# Side chains at the interface of a minibinder and an LTD domain-containing protein

The target, an LTD domain-containing protein from Adineta: MEMNTNIDANASEQSNEIQAKPTVQRSAKGPVCIDECSFDGKYIQLANTSALKDADLSGWCLVRSIDNAPEISFTMPANCKLEKRKTVRIYAGNQDGGKSSCDLVSSDFDTWGVGHVIVTRLLNRDKDEKAVHIQRFLS

The starting design, a minibinder of 84 residues: SNNSNYDVTFTFELTLEDLEDDLDEEGQELLSKLSKKDRKKVFKIFKIKSAAFLAQKPKGSPYVLQAMLISIFKQTVKDYLASQ

Modelled complex:
């Protein structure tokens, strides 16, 4: 209940109901893809599309750049397996990872961020780009 | 068309090893009848077919799209064996 009329800075957001407007480009080299990037910067979801083979993501890295700002990153922990046909979410901040034993939390930052052009890359241990997810919020 | 701002363009590249690893038991038996050289030939044919399939912008989740690509690869193996 935040009826606060002196916070009129929100008045400049009249056309920023952007949840209905982004375009998304996705690519993957192999069965692991970036399945979803939440609009509010809370999580990135990876999916393993293989019907038969689990994916060892140990040491793989998620990297995000927003509007050409310096990148933030998260390195998958040791023993990080994404089972066949399963997903995993990587949350920013100190919570939400406790809802599923498979979910991960990056405690180094409180948000994955929001902006107009959001580029998320998944890199393997050799720094080869294995998946890309690009969101563009246009006005 | 622009009636959806969630227009998702998706490119999906699987290696020969990815395809081999995802074949079911029947597909593995068929694959066992191919030399490494023949598997490379089949993969080249598959890449043409998969590019044509993806150019049609098929609808579906990534899981469904991968299953369709594996089916195309399995059929490519079958057709290749029949042509020998």
């Amino acid at each position: 209940m935040e009826m606060n009329t002196n916070i009129d800075a929100n008045a400049s957001e009249q056309s920023n109901e952007i949840q209905a407007k982004p375009t998304v480009q996705r690519s993957a080299k192999g069965p692991v893809c970036i399945d979803e990037c939440s609009f509010d910067g809370k999580y990135i979801q990876l999916a393993n599309t293989s019907a038969l083979k689990d994916a060892d993501l140990s040491g793989w890295c998620l990297v995000r750049s927003i509007d050409n700002a310096p990148e933030i990153s998260f390195t998958m922990p040791a023993n990080c397996k994404l089972e066949k046909r399963k997903t995993v979410r990587i949350y920013a901040g100190n919570q939400d990872g406790g809802k599923s034993s498979c979910d991960l939390v990056s405690s180094d930052f409180d948000t994955w961020g929001v902006g107009h052009v959001i580029v998320t890359r998944l890199l393997n241990r050799d720094k080869d780009e294995k998946a890309v997810h690009i969101q563009r919020f246009l006005s | 068309s622009n009636n959806s701002n969630y227009d998702v363009t998706f490119t999906f590249e699987l290696t020969l090893e990815d395809l081999e690893d995802d074949l079911d038991e029947e597909g593995q038996e068929l694959l066992s009848k191919l030399s490494k050289k023949d598997r490379k030939k089949v993969f080249k044919i598959f890449k043409i077919k998969s590019a044509a399939f993806l150019a049609q912008k098929p609808k579906g989740s990534p899981y469904v799209l991968q299953a369709m690509l594996i089916s195309i690869f399995k059929q490519t193996v079958k057709d290749y064996l029949a042509s020998q």

The site has two adjoining parts. Along one edge, the binder's first strand, Asp7 to Glu13, pairs with target residues Val24 to Gly30 through backbone hydrogen bonds. Beside it, the binder's fourth helix rests against target Cys33, Thr49 and Arg85, while its first helix meets the target loop from Ser50 to Lys53.

All structures and outcomes here are computed rather than measured, so real binding may differ. Each variant is compared with the reference, the best design up to that point, and every mutation is in the binder.

## The helices at the target's Thr49 loop

According to the structural model, p.Asp22Trp in the first helix greatly decreases binding. In the reference, Asp22 lies against target Ser50 and forms hydrogen bonds with it and with the backbone of Ala51 and Leu52. The variant cannot be placed reliably on the target, so its contacts are unknown. A bulky indole presumably cannot replace a small carboxylate that accepts hydrogen bonds from a loop.

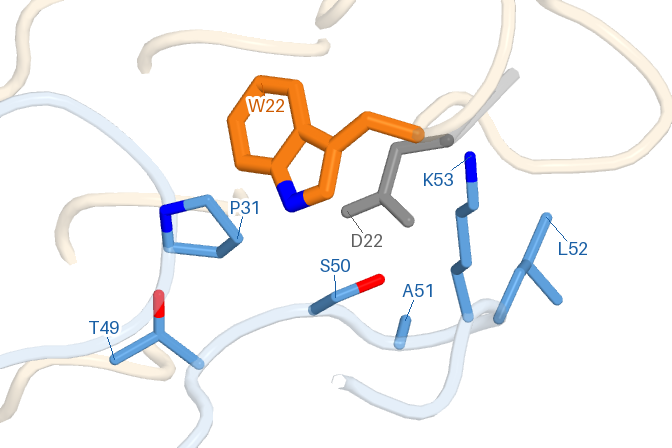
The p.Asp22Trp variant is laid onto the reference pose near target Ser50 to Lys53, with the old side chain gray, the new one orange and target residues blue. The close-ups each come from a single predicted structure, whose polar contacts are dashed; the text follows the consensus of the predictions, so the two can differ.

If the binder takes on p.Tyr63Phe in the fourth helix, its engagement with the target is expected to be greatly enhanced. Tyr63 touches target Thr49 and Arg85, whereas Phe63 also reaches Ala47 and Thr87. Elsewhere, binder Thr11 gains contact with target Ser27, and binder Gln66 loses its hydrogen bond to Thr49. Removing the hydroxyl, which is costly to bury without a partner, probably lets the ring settle more fully. This variant becomes the reference.

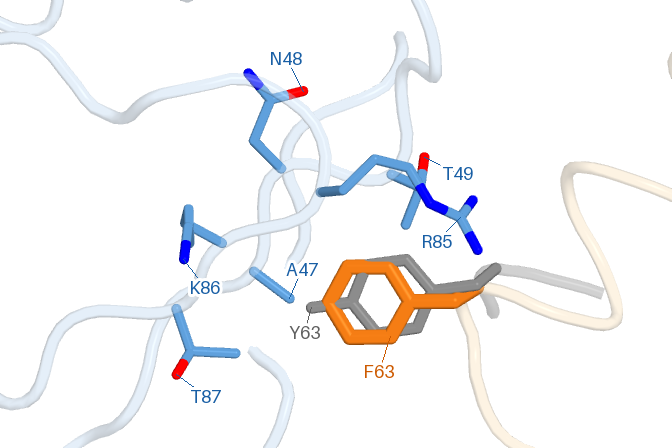
The p.Tyr63Phe mutation is shown with target Ala47, Thr49, Arg85 and Thr87.

## The paired strand and its neighbors

Swapping in p.Leu14Tyr, in the loop just after the strand, gives a predicted weaker binder. Leu14 rests on target Gly30, but tyrosine only grazes Pro31 and Thr49. Binder Phe10 and Phe12 also lose contact with target Ser27 and Thr49, respectively. Glycine leaves the backbone open to close approach, and leucine seems to fit there better than a long, rigid aromatic side chain.

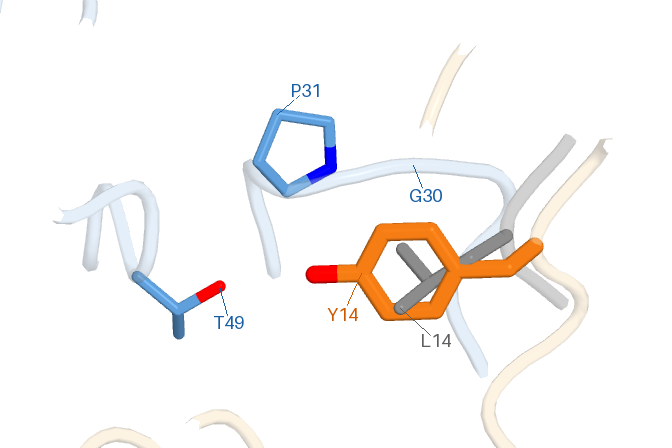
The p.Leu14Tyr mutation is shown with target Gly30, Pro31 and Thr49.

The computed effect of p.Thr9Ser on binding is neutral. Either residue, in the middle of the strand, forms backbone hydrogen bonds with target Val24 and Arg26, so threonine's extra methyl group appears dispensable. The reference keeps Thr9.

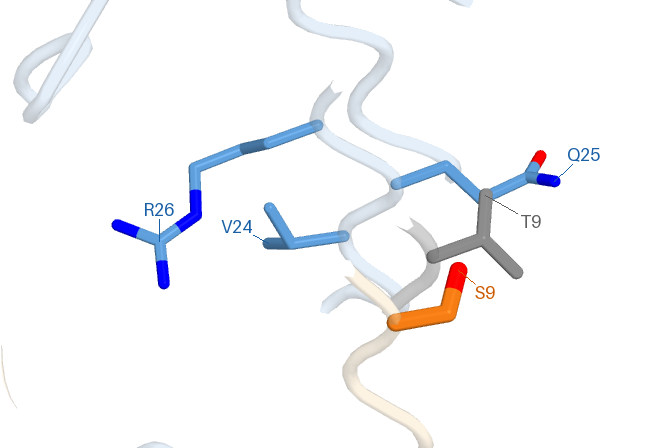
The p.Thr9Ser mutation is shown with target Val24, Gln25 and Arg26.

Given p.Phe12Tyr, farther along the strand, predicted binding drops. Phe12 lies against target Ala28 and Thr49. Tyrosine keeps the Ala28 contact but trades packing on Thr49 for a hydrogen bond, which may not repay the cost of taking the hydroxyl out of water.

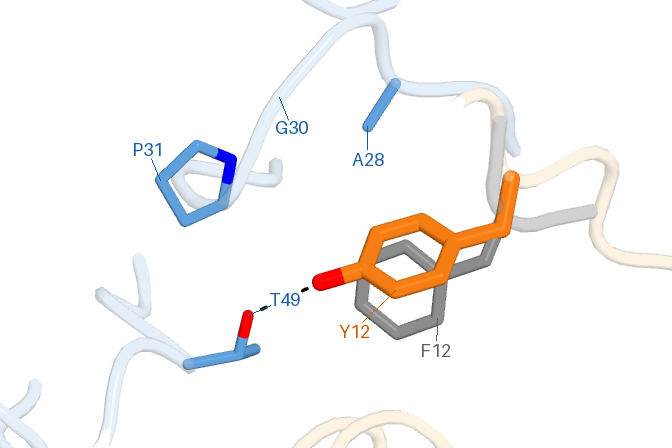
The p.Phe12Tyr mutation is shown with target Ala28 and Thr49.

## The helical face and the strand beside it

Against the target, p.Phe63Ala makes for a far worse binder in the model. The reference ring spans target Ala47, Thr49, Arg85 and Thr87, and without it no dependable arrangement of the complex emerges. A methyl group cannot cover that surface, which suggests that the ring serves as an anchor.

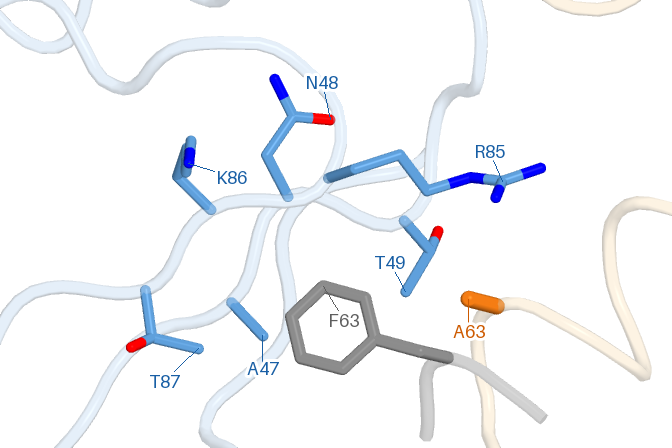
The p.Phe63Ala mutation is shown with target Ala47, Thr49, Arg85 and Thr87.

According to the model, p.Val8Leu early in the strand leaves binding essentially unaffected. Val8 only brushes target Val24 and Arg26 in the current reference. The longer leucine makes fuller contact with Val24, but this brings no evident benefit and is not carried forward.

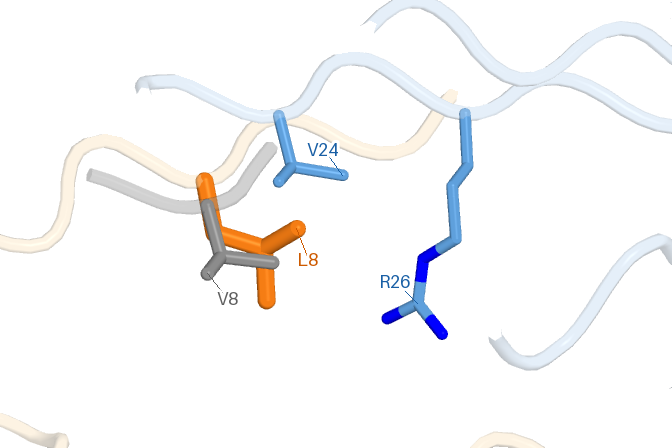
The p.Val8Leu mutation is shown with target Val24 and Arg26.

If the binder takes on p.Asp22Glu, its engagement is expected to be impaired. Like aspartate, glutamate touches target Ser50 and forms hydrogen bonds with it and with the Ala51 backbone. The side chain is longer by a methylene group, but the contacts do not explain the decline.

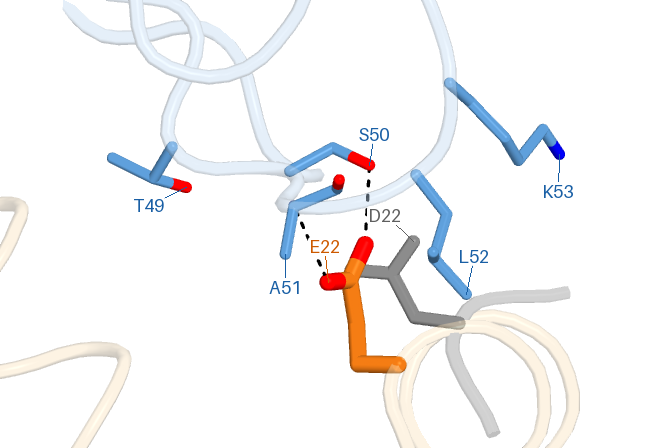
The p.Asp22Glu mutation is shown with target Thr49 to Lys53.

Swapping in p.Gln66Tyr on the fourth helix yields a predicted stronger binder. Gln66 touches only target Thr49, while tyrosine extends over Pro31 and Ser50 as well. Aromatic rings pack well against proline, and the broader coverage plausibly outweighs the lost contact between binder Thr11 and target Ser27. The mutation joins p.Tyr63Phe in the reference.

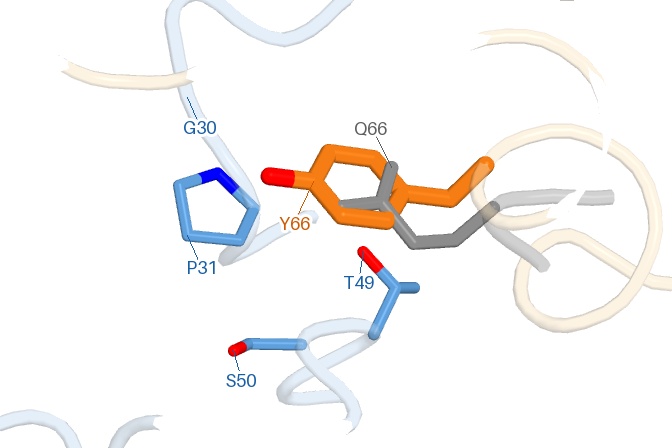
The p.Gln66Tyr mutation is shown with target Pro31, Thr49 and Ser50.

## Along the target edge from Val24 to Gly30

The modelled effect of p.Leu14Gln is strongly detrimental. Glutamine stays against target Gly30 and even adds a hydrogen bond to its backbone. However, binder Tyr66 loses contact with target Pro31 and Ser50, as does binder Phe12 with Thr49. The nonpolar leucine may therefore support the surrounding packing in a way that a polar amide cannot.

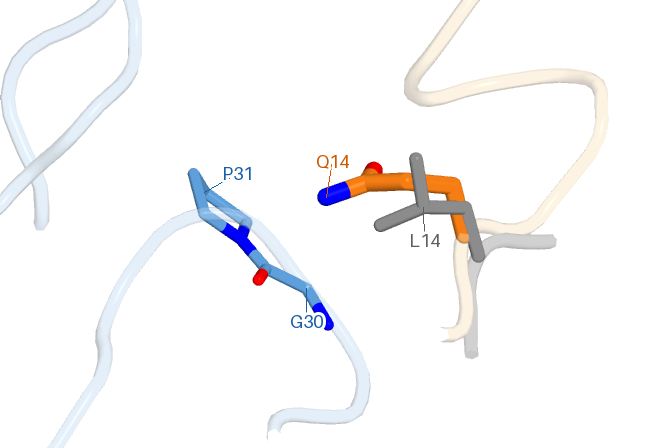
The p.Leu14Gln mutation is shown with target Gly30 and Pro31.

Given p.Glu13Asp at the end of the strand, predicted binding stays level. The backbone hydrogen bond to target Ala28 persists, although the shorter side chain no longer lies against Lys29 and binder Phe12 parts from target Thr49. Neither lost contact seems essential. The reference is unchanged.

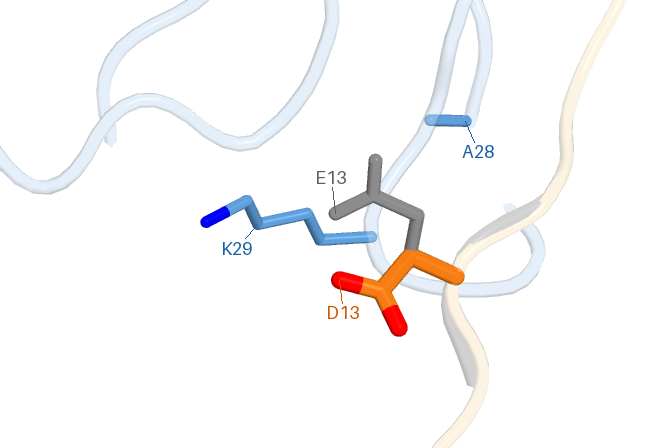
The p.Glu13Asp mutation is shown with target Ala28 and Lys29.

At the start of the strand, p.Asp7Met makes for an essentially unchanged binder in the prediction. Position 7 bonds to target Val24 through its backbone, which a nonpolar residue can do as well as an acidic one. Asp7 stays.

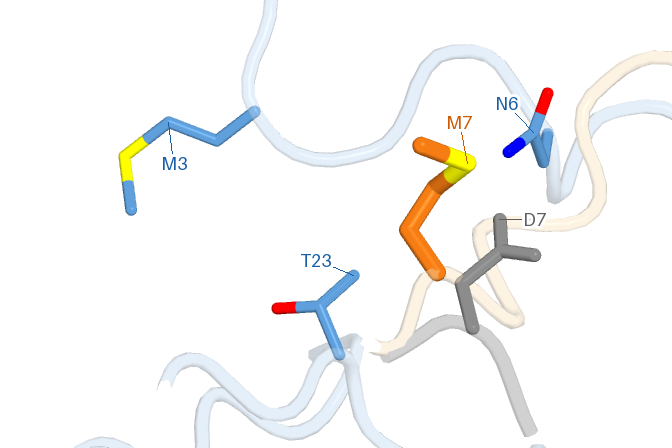
The p.Asp7Met mutation is shown with target Met3, Asn6 and Thr23.

According to the structural model, p.Phe10Gln in the middle of the strand increases binding. Phe10 contacts target Arg26 and Cys33. Glutamine gives up Cys33 but remains against Arg26 and forms a hydrogen bond with it, while binder Phe12 loses its contact with target Thr49. An amide oxygen is a natural acceptor for arginine, which may account for the gain. This variant becomes the reference.

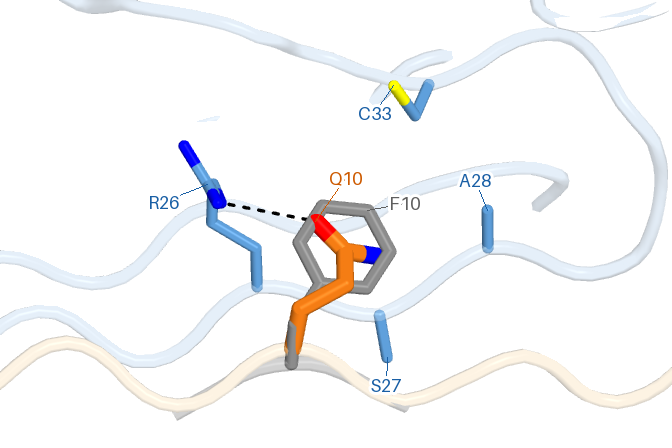
The p.Phe10Gln mutation is shown with target Arg26 and Cys33.

If the binder takes on p.Glu13Tyr, its engagement is expected to be preserved. Tyrosine keeps the backbone bond to target Ala28 and the contact with Lys29, adding packing on Ser27 and a backbone bond to Gly30. These additions bring no clear advantage, and Glu13 is retained.

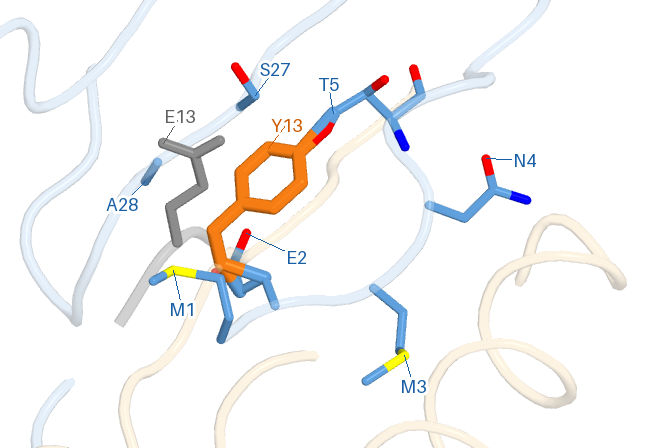
The p.Glu13Tyr mutation is shown with target Met1 to Thr5, Ser27 and Ala28.

Swapping in p.Asp7Lys leaves an equally good binder in the model. The backbone hydrogen bond to target Val24 survives the charge reversal. Acidic, nonpolar and basic residues thus fare alike here, as expected of a main-chain contact, and the reference stands.

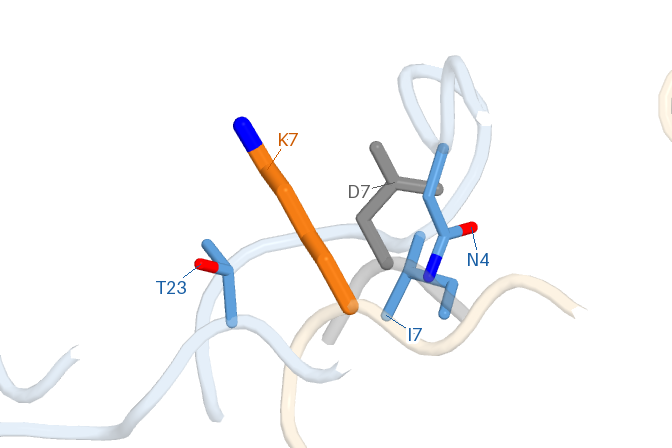
The p.Asp7Lys mutation is shown with target Asn4, Ile7 and Thr23.

## The helices and the amino-terminal loop

The computed effect of p.Asp22Glu, now in a reference carrying Tyr66 and Gln10, is neutral. Either acid touches target Ser50 and forms a hydrogen bond with it, and neither bonds to the Ala51 backbone. The same mutation is unfavorable in the earlier reference, so its cost appears to depend on the rest of the binder. Asp22 is kept.

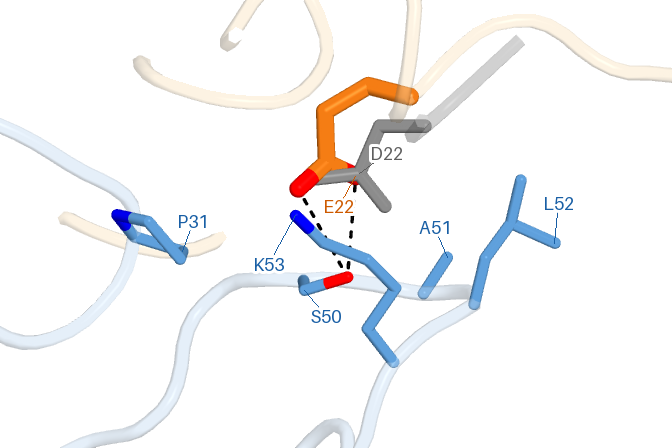
The p.Asp22Glu mutation is shown with target Pro31 and Ser50 to Lys53.

Given p.Tyr6Gly, in the loop before the strand, predicted binding holds steady. Tyr6 lies across target Lys21, Pro22, Val24 and Phe39, whereas glycine merely skims Lys21, Pro22 and Thr23. The contacts do not explain why so much packing can be spared. The reference retains Tyr6.

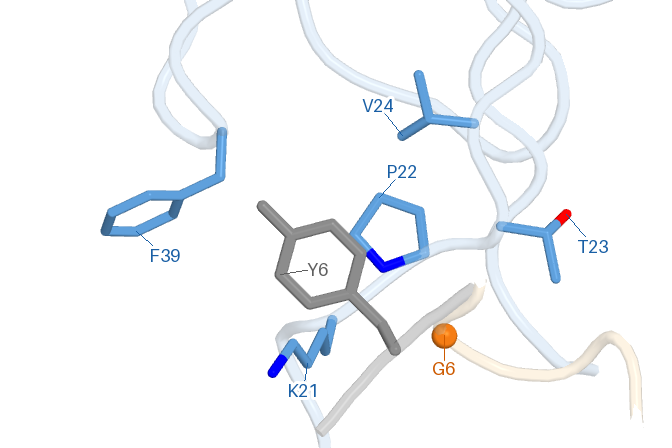
The p.Tyr6Gly mutation is shown with target Lys21 to Val24 and Phe39.

Against the target, p.Phe63Pro makes for a predicted worse binder. Proline keeps the contact with target Thr49 but loses Ala47, Arg85 and Thr87. As with alanine, reduced coverage is the likely cause, although the penalty here is smaller.

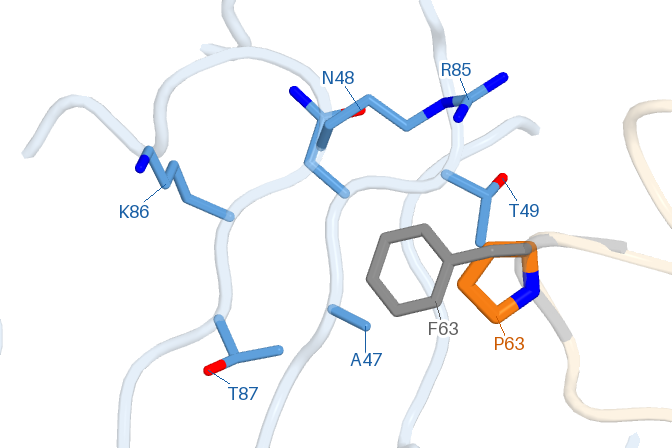
The p.Phe63Pro mutation is shown with target Ala47, Thr49, Arg85 and Thr87.

According to the model, p.Asn5Trp in the amino-terminal loop leaves binding about the same. Asn5 rests against target Lys21, while tryptophan makes only glancing contact with Ala20, Lys21, Pro22 and Phe39. The large ring apparently finds no snug seat, and it is not carried forward.

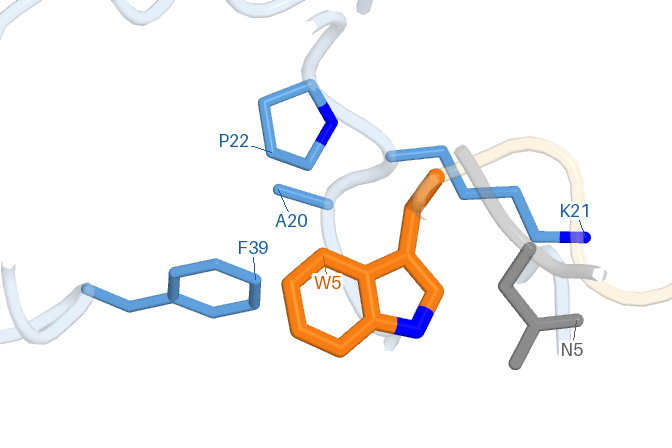
The p.Asn5Trp mutation is shown with target Ala20, Lys21, Pro22 and Phe39, with the old binder laid onto the new pose.

## The interface as a whole

The best design of the series combines p.Phe10Gln, p.Tyr63Phe and p.Gln66Tyr, and is predicted to bind far better than the starting design.

Its sequence: SNNSNYDVTQTFELTLEDLEDDLDEEGQELLSKLSKKDRKKVFKIFKIKSAAFLAQKPKGSPFVLYAMLISIFKQTVKDYLASQ

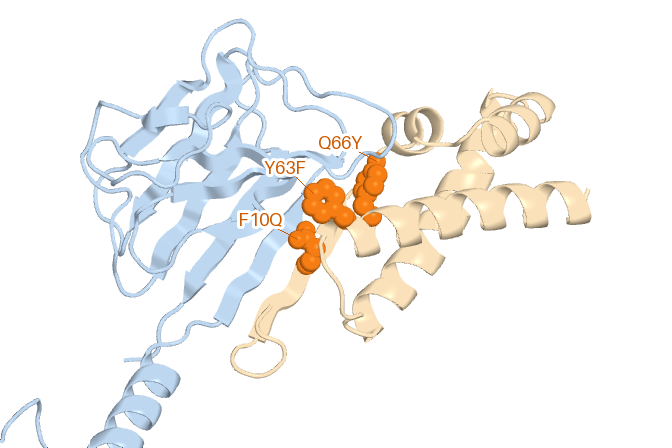
The whole complex is shown with the target pale blue, the binder pale orange and the side chains that differ from the start as orange spheres.

The predictions favor a binder that pairs a strand with target Val24 to Ala28 and covers the surface around Thr49 with aromatic rings. Binder position 63 does best with phenylalanine, reaching target Ala47, Arg85 and Thr87, and position 66 with tyrosine, reaching Pro31 and Ser50. Nonpolar Phe12 and Leu14 are preferred over target Ala28 and Gly30. Polar side chains are favored at position 10, where glutamine bonds to target Arg26, and position 22, where an acid bonds to Ser50, with aspartate the safer choice.

Binder positions 5 to 9 and 13 tolerate the substitutions examined. The changes to avoid, according to the predictions, are tryptophan at 22, loss of the aromatic ring at 63, a ring hydroxyl at 12 or 63, and tyrosine or glutamine at 14.